# Minibinder variants against a bacterial DUF3630 family protein

Target sequence: MIRFSNPKKEKTASETESLELTEAGSWLSFPPFAEKYVKQIGAKIKRKIEAPYMHLWEIEYEGAVLNFVYDDFPNGISIEPKDKSGQDAVEKLYKLALSQSDPNGL

Starting binder: MRNLKVNLGEDKEESKEVIRQIIKDAENGKSLNQAYRIASKAGKGEVYARILEEINKDKEFREALKEYKDRLGSAKDAIIEALKELL

Structure prediction before any mutation:
Amino acid sequence: MIRFSNPKKEKTASETESLELTEAGSWLSFPPFAEKYVKQIGAKIKRKIEAPYMHLWEIEYEGAVLNFVYDDFPNGISIEPKDKSGQDAVEKLYKLALSQSDPNGL
Amino acid sequence: MRNLKVNLGEDKEESKEVIRQIIKDAENGKSLNQAYRIASKAGKGEVYARILEEINKDKEFREALKEYKDRLGSAKDAIIEALKELL
Repeated sequence: MIRFSNPKKEKTASETESLELTEAGSWLSFPPFAEKYVKQIGAKIKRKIEAPYMHLWEIEYEGAVLNFVYDDFPNGISIEPKDKSGQDAVEKLYKLALSQSDPNGL
Repeated sequence: MRNLKVNLGEDKEESKEVIRQIIKDAENGKSLNQAYRIASKAGKGEVYARILEEINKDKEFREALKEYKDRLGSAKDAIIEALKELL
């Protein structure tokens, strides 16, 4: 089971909130990590966009499309709503990540 | 410095406009994902995604990034320099 030590919410410029999962990832480690986490939360992968220094996986969770992202600069892995209709799903994921949090997690 | 060959598609000027915006956003501290989000709101999301896929599958572009990162010390500066070569 993947667990995070300090999952947090951050406000985006579009008045939605992103779920900041960890800064412990890399470009190479993101795909196997993301496959495992998508299964763990019961989401489905819709599309993978891959470029140097970034990944963007469009996933479906609880009927909403979310962006599961890796960035190299600034470094981080997060899940964010594609639009405002995904905000409740992100909130649910935040509560799930908190319930599973572990000081020794990612 | 080198001519990098990346497929910019049929509308090369539209692709170059998007590339210029990626460079500008990176210079302003935006990640590539943040720039994608901005482009998507402006109706350019699919052009942006295609450019990302083309640079990712282009071996010479990736090798140039490695050389630039070694020389410049940051992924941000490396991607900016490599993207400028497409203009």

Nothing was measured in a lab: all structures were computed, and each effect was judged from the predicted interface.

## Contacts along the target's strands and neighboring loops

As long as N33S and N56L were both included, the binder was predicted to fall far behind the starting design, which remained the current lead. Binder Asn33, in helix 2, had hydrogen-bonded to target Asp71 and the backbone of His55 and Tyr70, while binder Asn56, in helix 3, had bonded to target Glu50. Serine has less reach and leucine's side chain cannot hydrogen-bond, but no reliable pose emerged to show which mattered.

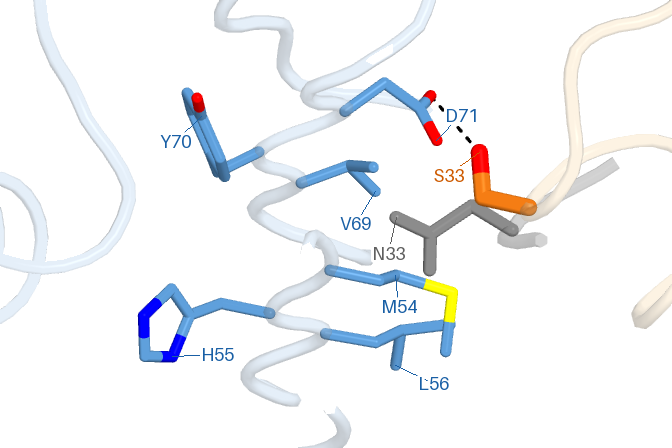
N33S, with the old side chain in gray, the new one in orange and target residues, including His55, Tyr70 and Asp71, in blue. Throughout, dashed lines are the polar contacts of just the one model drawn; only those that persist from model to model count as bonds in the text.

With Y36V and K76F, the binder's modelled hold loosened sharply. Binder Tyr36, in helix 2, had rested on target Leu56, and binder Lys76, in helix 5, on target Phe73. The short valine may have left a gap, although the mutant's placement was too uncertain to tell.

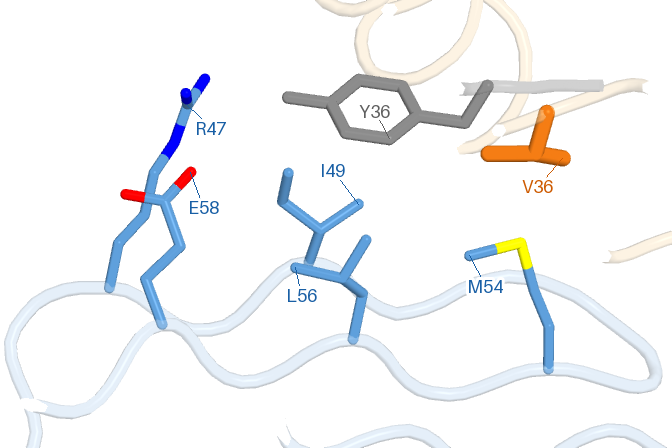
Y36V, laid onto the current lead's pose, near target Ile49, Met54 and Leu56.

Against the current lead, R37W with E46D was predicted to make a poorer binder. In helix 2, binder Arg37 had formed a salt bridge with target Glu80 and hydrogen bonds to Ser14 and Thr16. Tryptophan hydrogen-bonded to target Glu80 and lay against Pro81, Lys82 and Asp83. Binder Asp46, in helix 3, preserved the salt bridge to target Arg47, so the lost charge at 37 seemed the likelier cause.

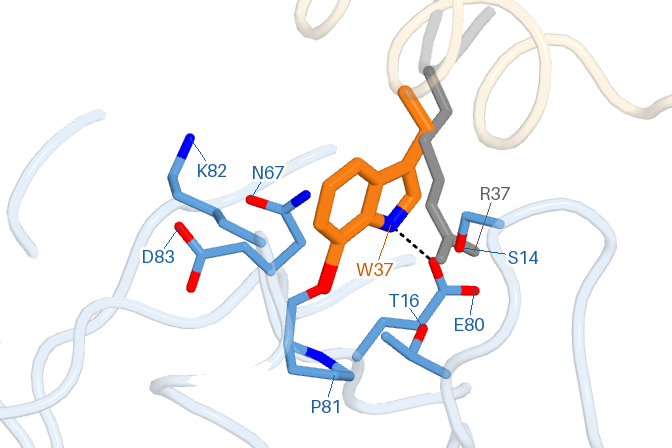
R37W beside target Ser14, Thr16, Glu80 and Pro81.

## Around the target's Tyr53 and Phe73 loops

Carrying K69R and A75T, the binder was expected to trail the current lead by a wide margin. Binder Lys69, in helix 4, had only grazed target Tyr53, whereas arginine leaned on it and formed a salt bridge with target Asp72. In helix 5, binder Thr75 also bonded to that aspartate but gave up alanine's contact with target Phe73, as did binder Leu32. The polar gains apparently did not repay the lost packing.

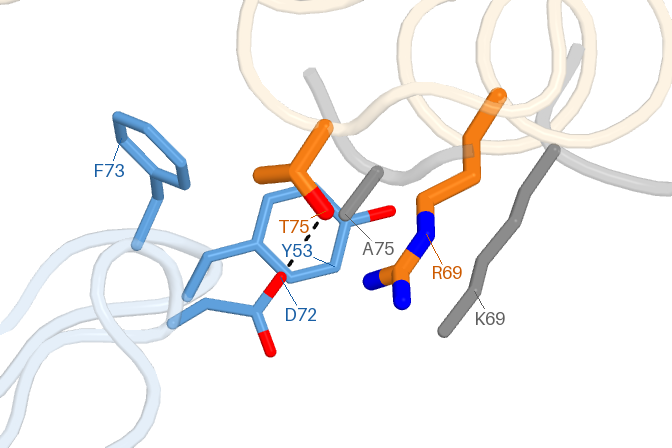
A75T and K69R beside target Tyr53, Asp72 and Phe73.

With N56W and L65A, the predicted grip became much weaker. Binder Asn56 had bonded to both side chain and backbone of target Glu50, and binder Leu65, in helix 4, had covered target Pro52 and Tyr53. No dependable pose was found. Either a bulky ring in place of a small amide or the loss of nonpolar cover could have been responsible.

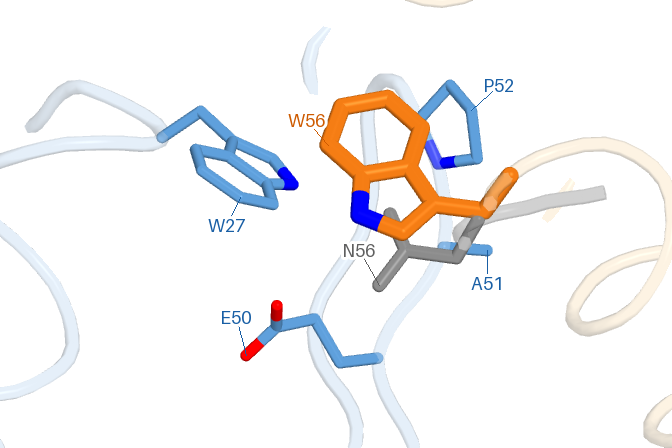
N56W, overlaid on the current lead's pose, near target Trp27, Glu50, Ala51 and Pro52.

Relative to the current lead, K69W with A78L gave a far poorer predicted binder. Binder Lys69 and Ala78, the latter in helix 5, had both sat at the fringe of target Tyr53. Such light contact need not mean there is room for larger side chains, though the mutant could not be placed well enough to confirm crowding.

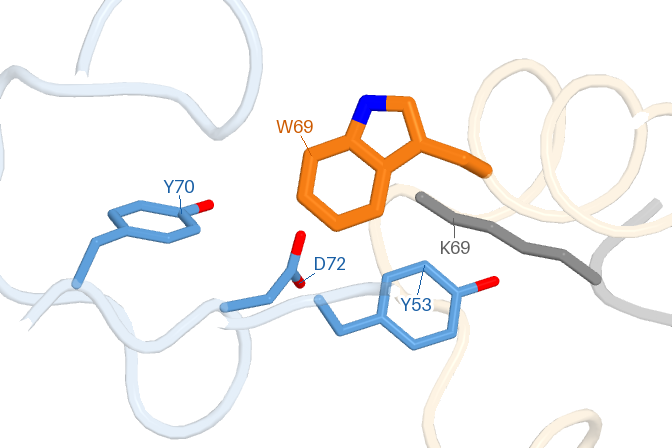
K69W, superimposed on the current lead's pose, near target Tyr53, Tyr70 and Asp72.

As long as A75R was present, the binder was predicted to underperform badly. Arginine kept alanine's contact with target Tyr53 and added a salt bridge to Asp72, but left Phe73. Binder Leu32 also lost target Phe73, and binder Asn33 lost target His55 and Leu56. The long side chain seemed to buy its charge pair by unsettling the surrounding fit.

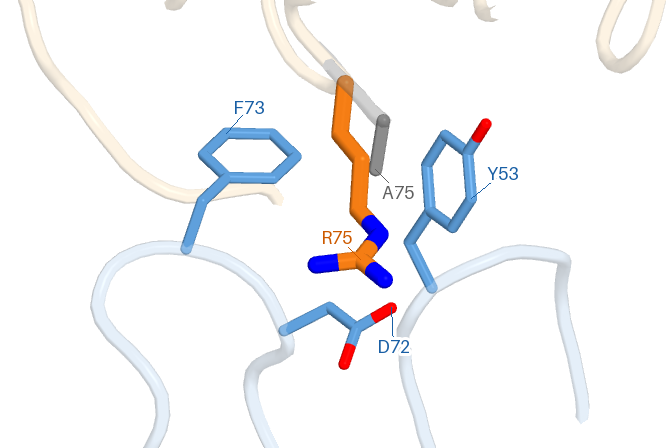
A75R beside target Tyr53, Asp72 and Phe73.

With A49N and I79Y, the computed hold slackened greatly. Binder Ala49, in helix 3, had scarcely reached target Arg47 and Ile49, while binder Ile79, in helix 5, had nestled against target Tyr53 and Phe73. Both substitutions added bulk and polarity near nonpolar surfaces, a plausible cost that could not be checked without a trustworthy pose.

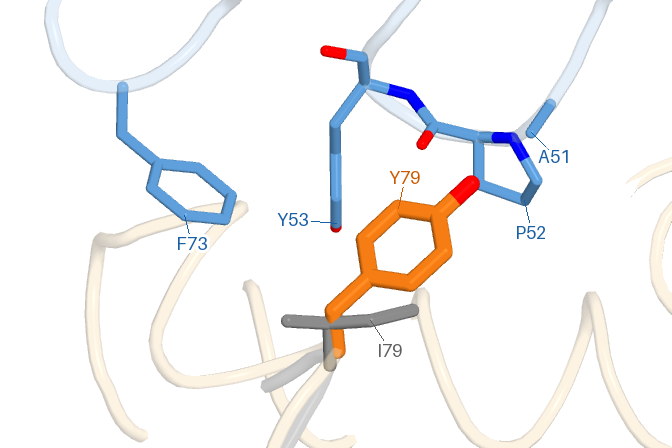
I79Y, laid onto the current lead's pose, near target Pro52, Tyr53 and Phe73.

Against the current lead, A75S was predicted to make a better binder, and this mutant took its place. Serine retained alanine's packing against target Tyr53 and Phe73 and added a hydrogen bond to Asp72. Threonine and arginine had also reached that aspartate, but serine was apparently small enough to do so while staying against both rings.

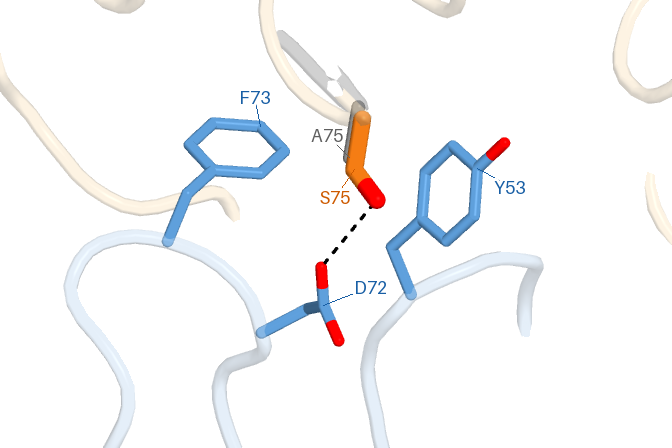
A75S beside target Tyr53, Asp72 and Phe73.

Once S75N was included, the binder was expected to underperform the current lead, so Ser75 stayed. Asparagine hydrogen-bonded to target Tyr53 as well as Asp72, yet no longer touched Phe73. This again suggested that a close fit to the ring was worth more than extra polar contact.

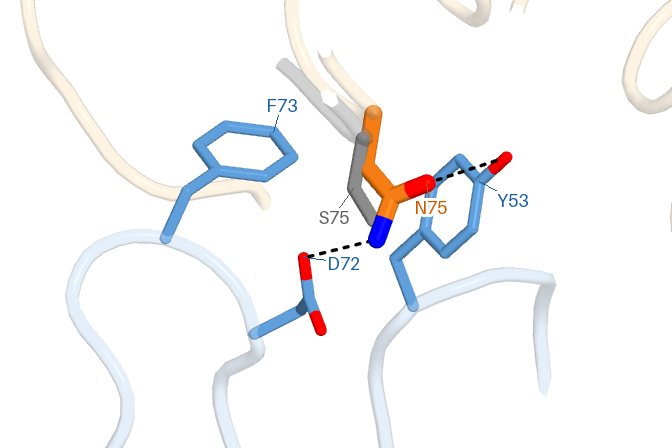
S75N beside target Tyr53, Asp72 and Phe73.

With A78M, the modelled hold loosened severely. Binder Ala78 had only brushed target Tyr53, and the mutant had no credible pose from which to read new contacts. Taken with the earlier mutant containing leucine here, it suggested that this position had little room for bulk.

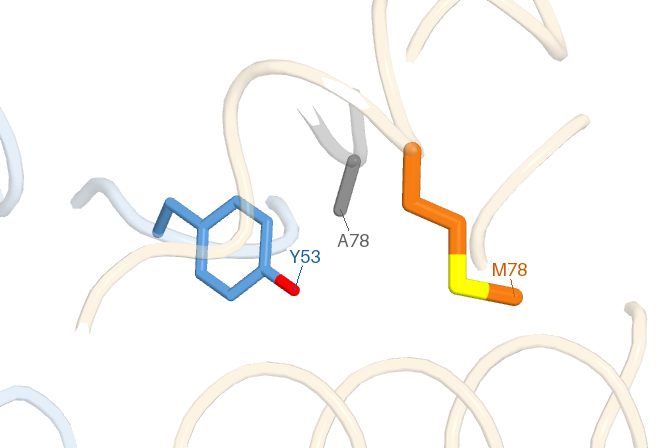
A78M, overlaid on the current lead's pose, near target Tyr53.

## Helices 2 to 4 across the target's face

Compared with the current lead, S31T with L52I was predicted to bind far less well. Binder Ser31, in the loop before helix 2, had hydrogen-bonded to target Asp71, and binder Leu52, in helix 3, had lain against target Ile49, Ala51 and Met54. Both replacements branch close to the backbone and may have fitted awkwardly, but the complex was too uncertain to show it.

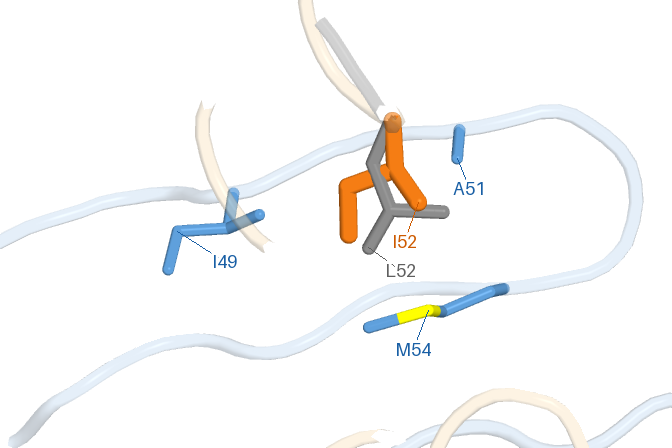
L52I beside target Ile49, Ala51 and Met54.

As long as L32F and K69I were included, predicted binding fell far short of the current lead. Binder Leu32, in helix 2, had sat against target Met54 and Phe73, whereas binder Lys69 had hardly met target Tyr53. A rigid ring at 32 may have been too large, but no firm pose resulted and neither substitution was tried alone.

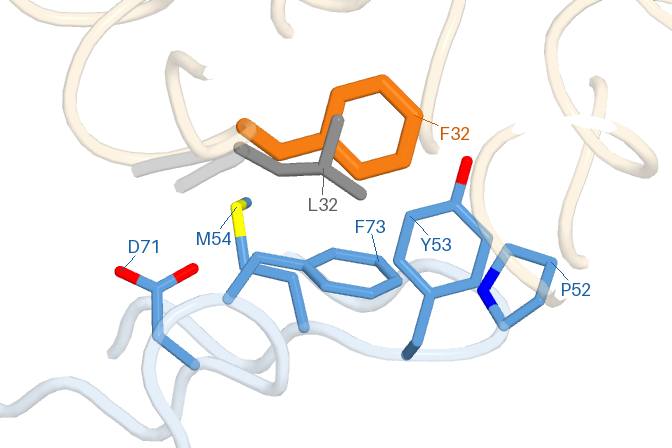
L32F beside target Tyr53, Met54 and Phe73.

With K41Y and I55T, the computed grip weakened greatly. In helix 2, binder Tyr41 settled against target Ser14, which lysine had only skimmed. In helix 3, binder Thr55 nearly lost isoleucine's contact with target Pro52. Binder Asn33 also traded its bonds to the backbone of target His55 and Tyr70 for one to Glu80. Reduced nonpolar cover on the proline may have contributed.

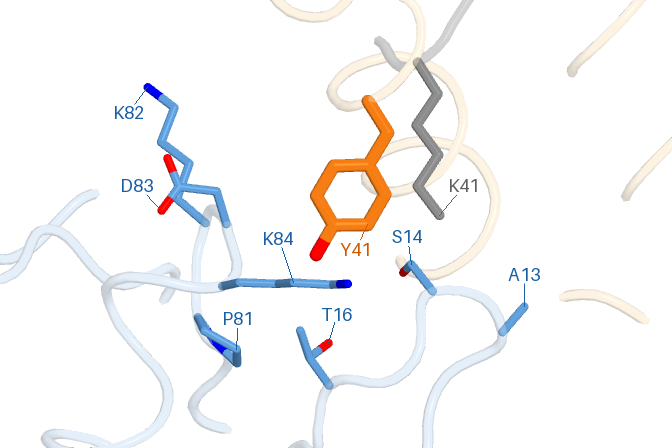
K41Y beside target Ser14, Thr16 and Pro81.

Against the current lead, L65F was predicted to leave a much poorer binder. Leucine had fitted against target Pro52 and Tyr53, and the mutant could not be positioned reliably. Since phenylalanine is also hydrophobic, size or shape was the likely problem.

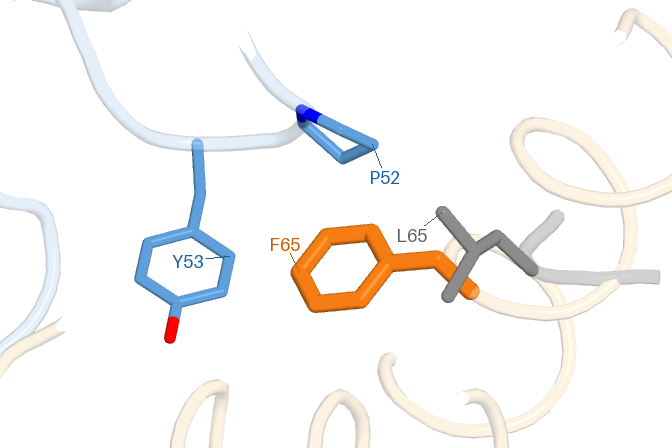
L65F beside target Pro52 and Tyr53.

Carrying N33S and A49L, the binder was predicted to outbind the current lead, and both substitutions were carried forward. Binder Leu49 pressed against target Ile49, which alanine had scarcely reached, and binder Glu53 joined it there. Binder Ser33 kept hydrogen bonds to target Asp71 but lost those to His55 and Tyr70. Added nonpolar packing was a plausible source of the gain, though the two effects were not separated.

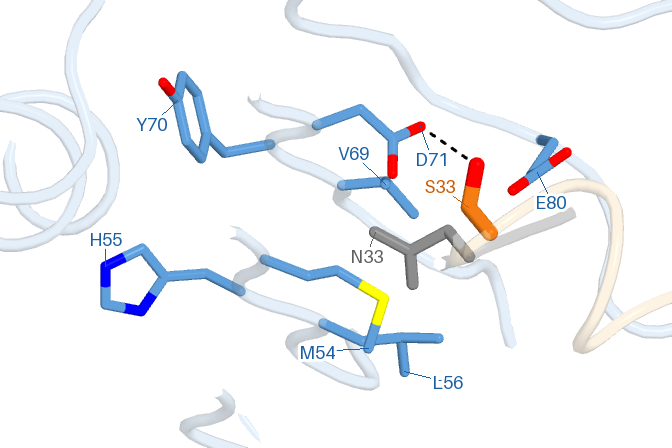
N33S beside target His55, Val69, Tyr70 and Asp71.

With S33N and L52M, the predicted hold tightened, and this mutant became the current lead. Restored binder Asn33 kept its contact with target Val69 and its backbone bond to Asp71, but its side chain now bonded to target Glu80. Binder Met52 touched target Ala51 and lost leucine's contact with Met54. These contacts did not clearly explain the gain or assign it to either substitution.

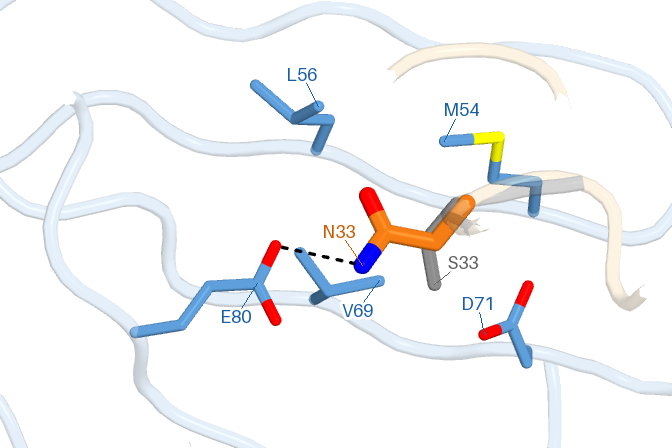
S33N beside target Val69, Asp71 and Glu80.

## The whole interface

The best design overall differed from the start by A49L, L52M and A75S, and was predicted to bind far better, with a confidently modelled interface.

Final binder: MRNLKVNLGEDKEESKEVIRQIIKDAENGKSLNQAYRIASKAGKGEVYLRIMEEINKDKEFREALKEYKDRLGSSKDAIIEALKELL

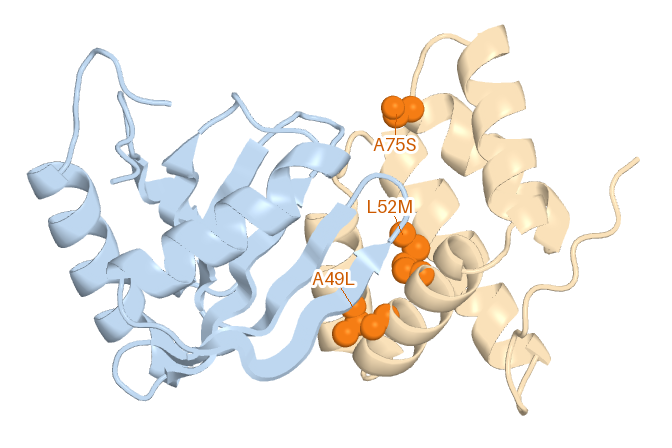
The final complex, with the target in pale blue, the binder in pale orange and side chains that differ from the start as orange spheres.

The predictions favored closely fitting aliphatic side chains over the target's Ile49, Ala51, Pro52, Tyr53, Met54 and Phe73. Binder Leu32, Leu49, Met52, Ile55, Leu65 and Ile79 supplied them, while binder Tyr36 covered target Leu56. The clearest preference was for a small hydroxyl side chain at binder position 75, able to bond to target Asp72 without leaving Phe73.

Around that patch, the favored design kept polar partners: binder Ser31 and Asn33 at target Asp71, binder Asn33 and Arg37 at target Glu80, binder Asn56 at target Glu50, and an acidic binder residue at 46 opposite target Arg47. Support for these came only from modelled contacts and paired substitutions.

The predictions disfavored extra bulk near target Tyr53 and Phe73, most clearly phenylalanine at binder position 65, methionine at 78, and arginine or asparagine at 75. They also argued against adding a hydrogen bond or salt bridge at the expense of existing packing on those rings.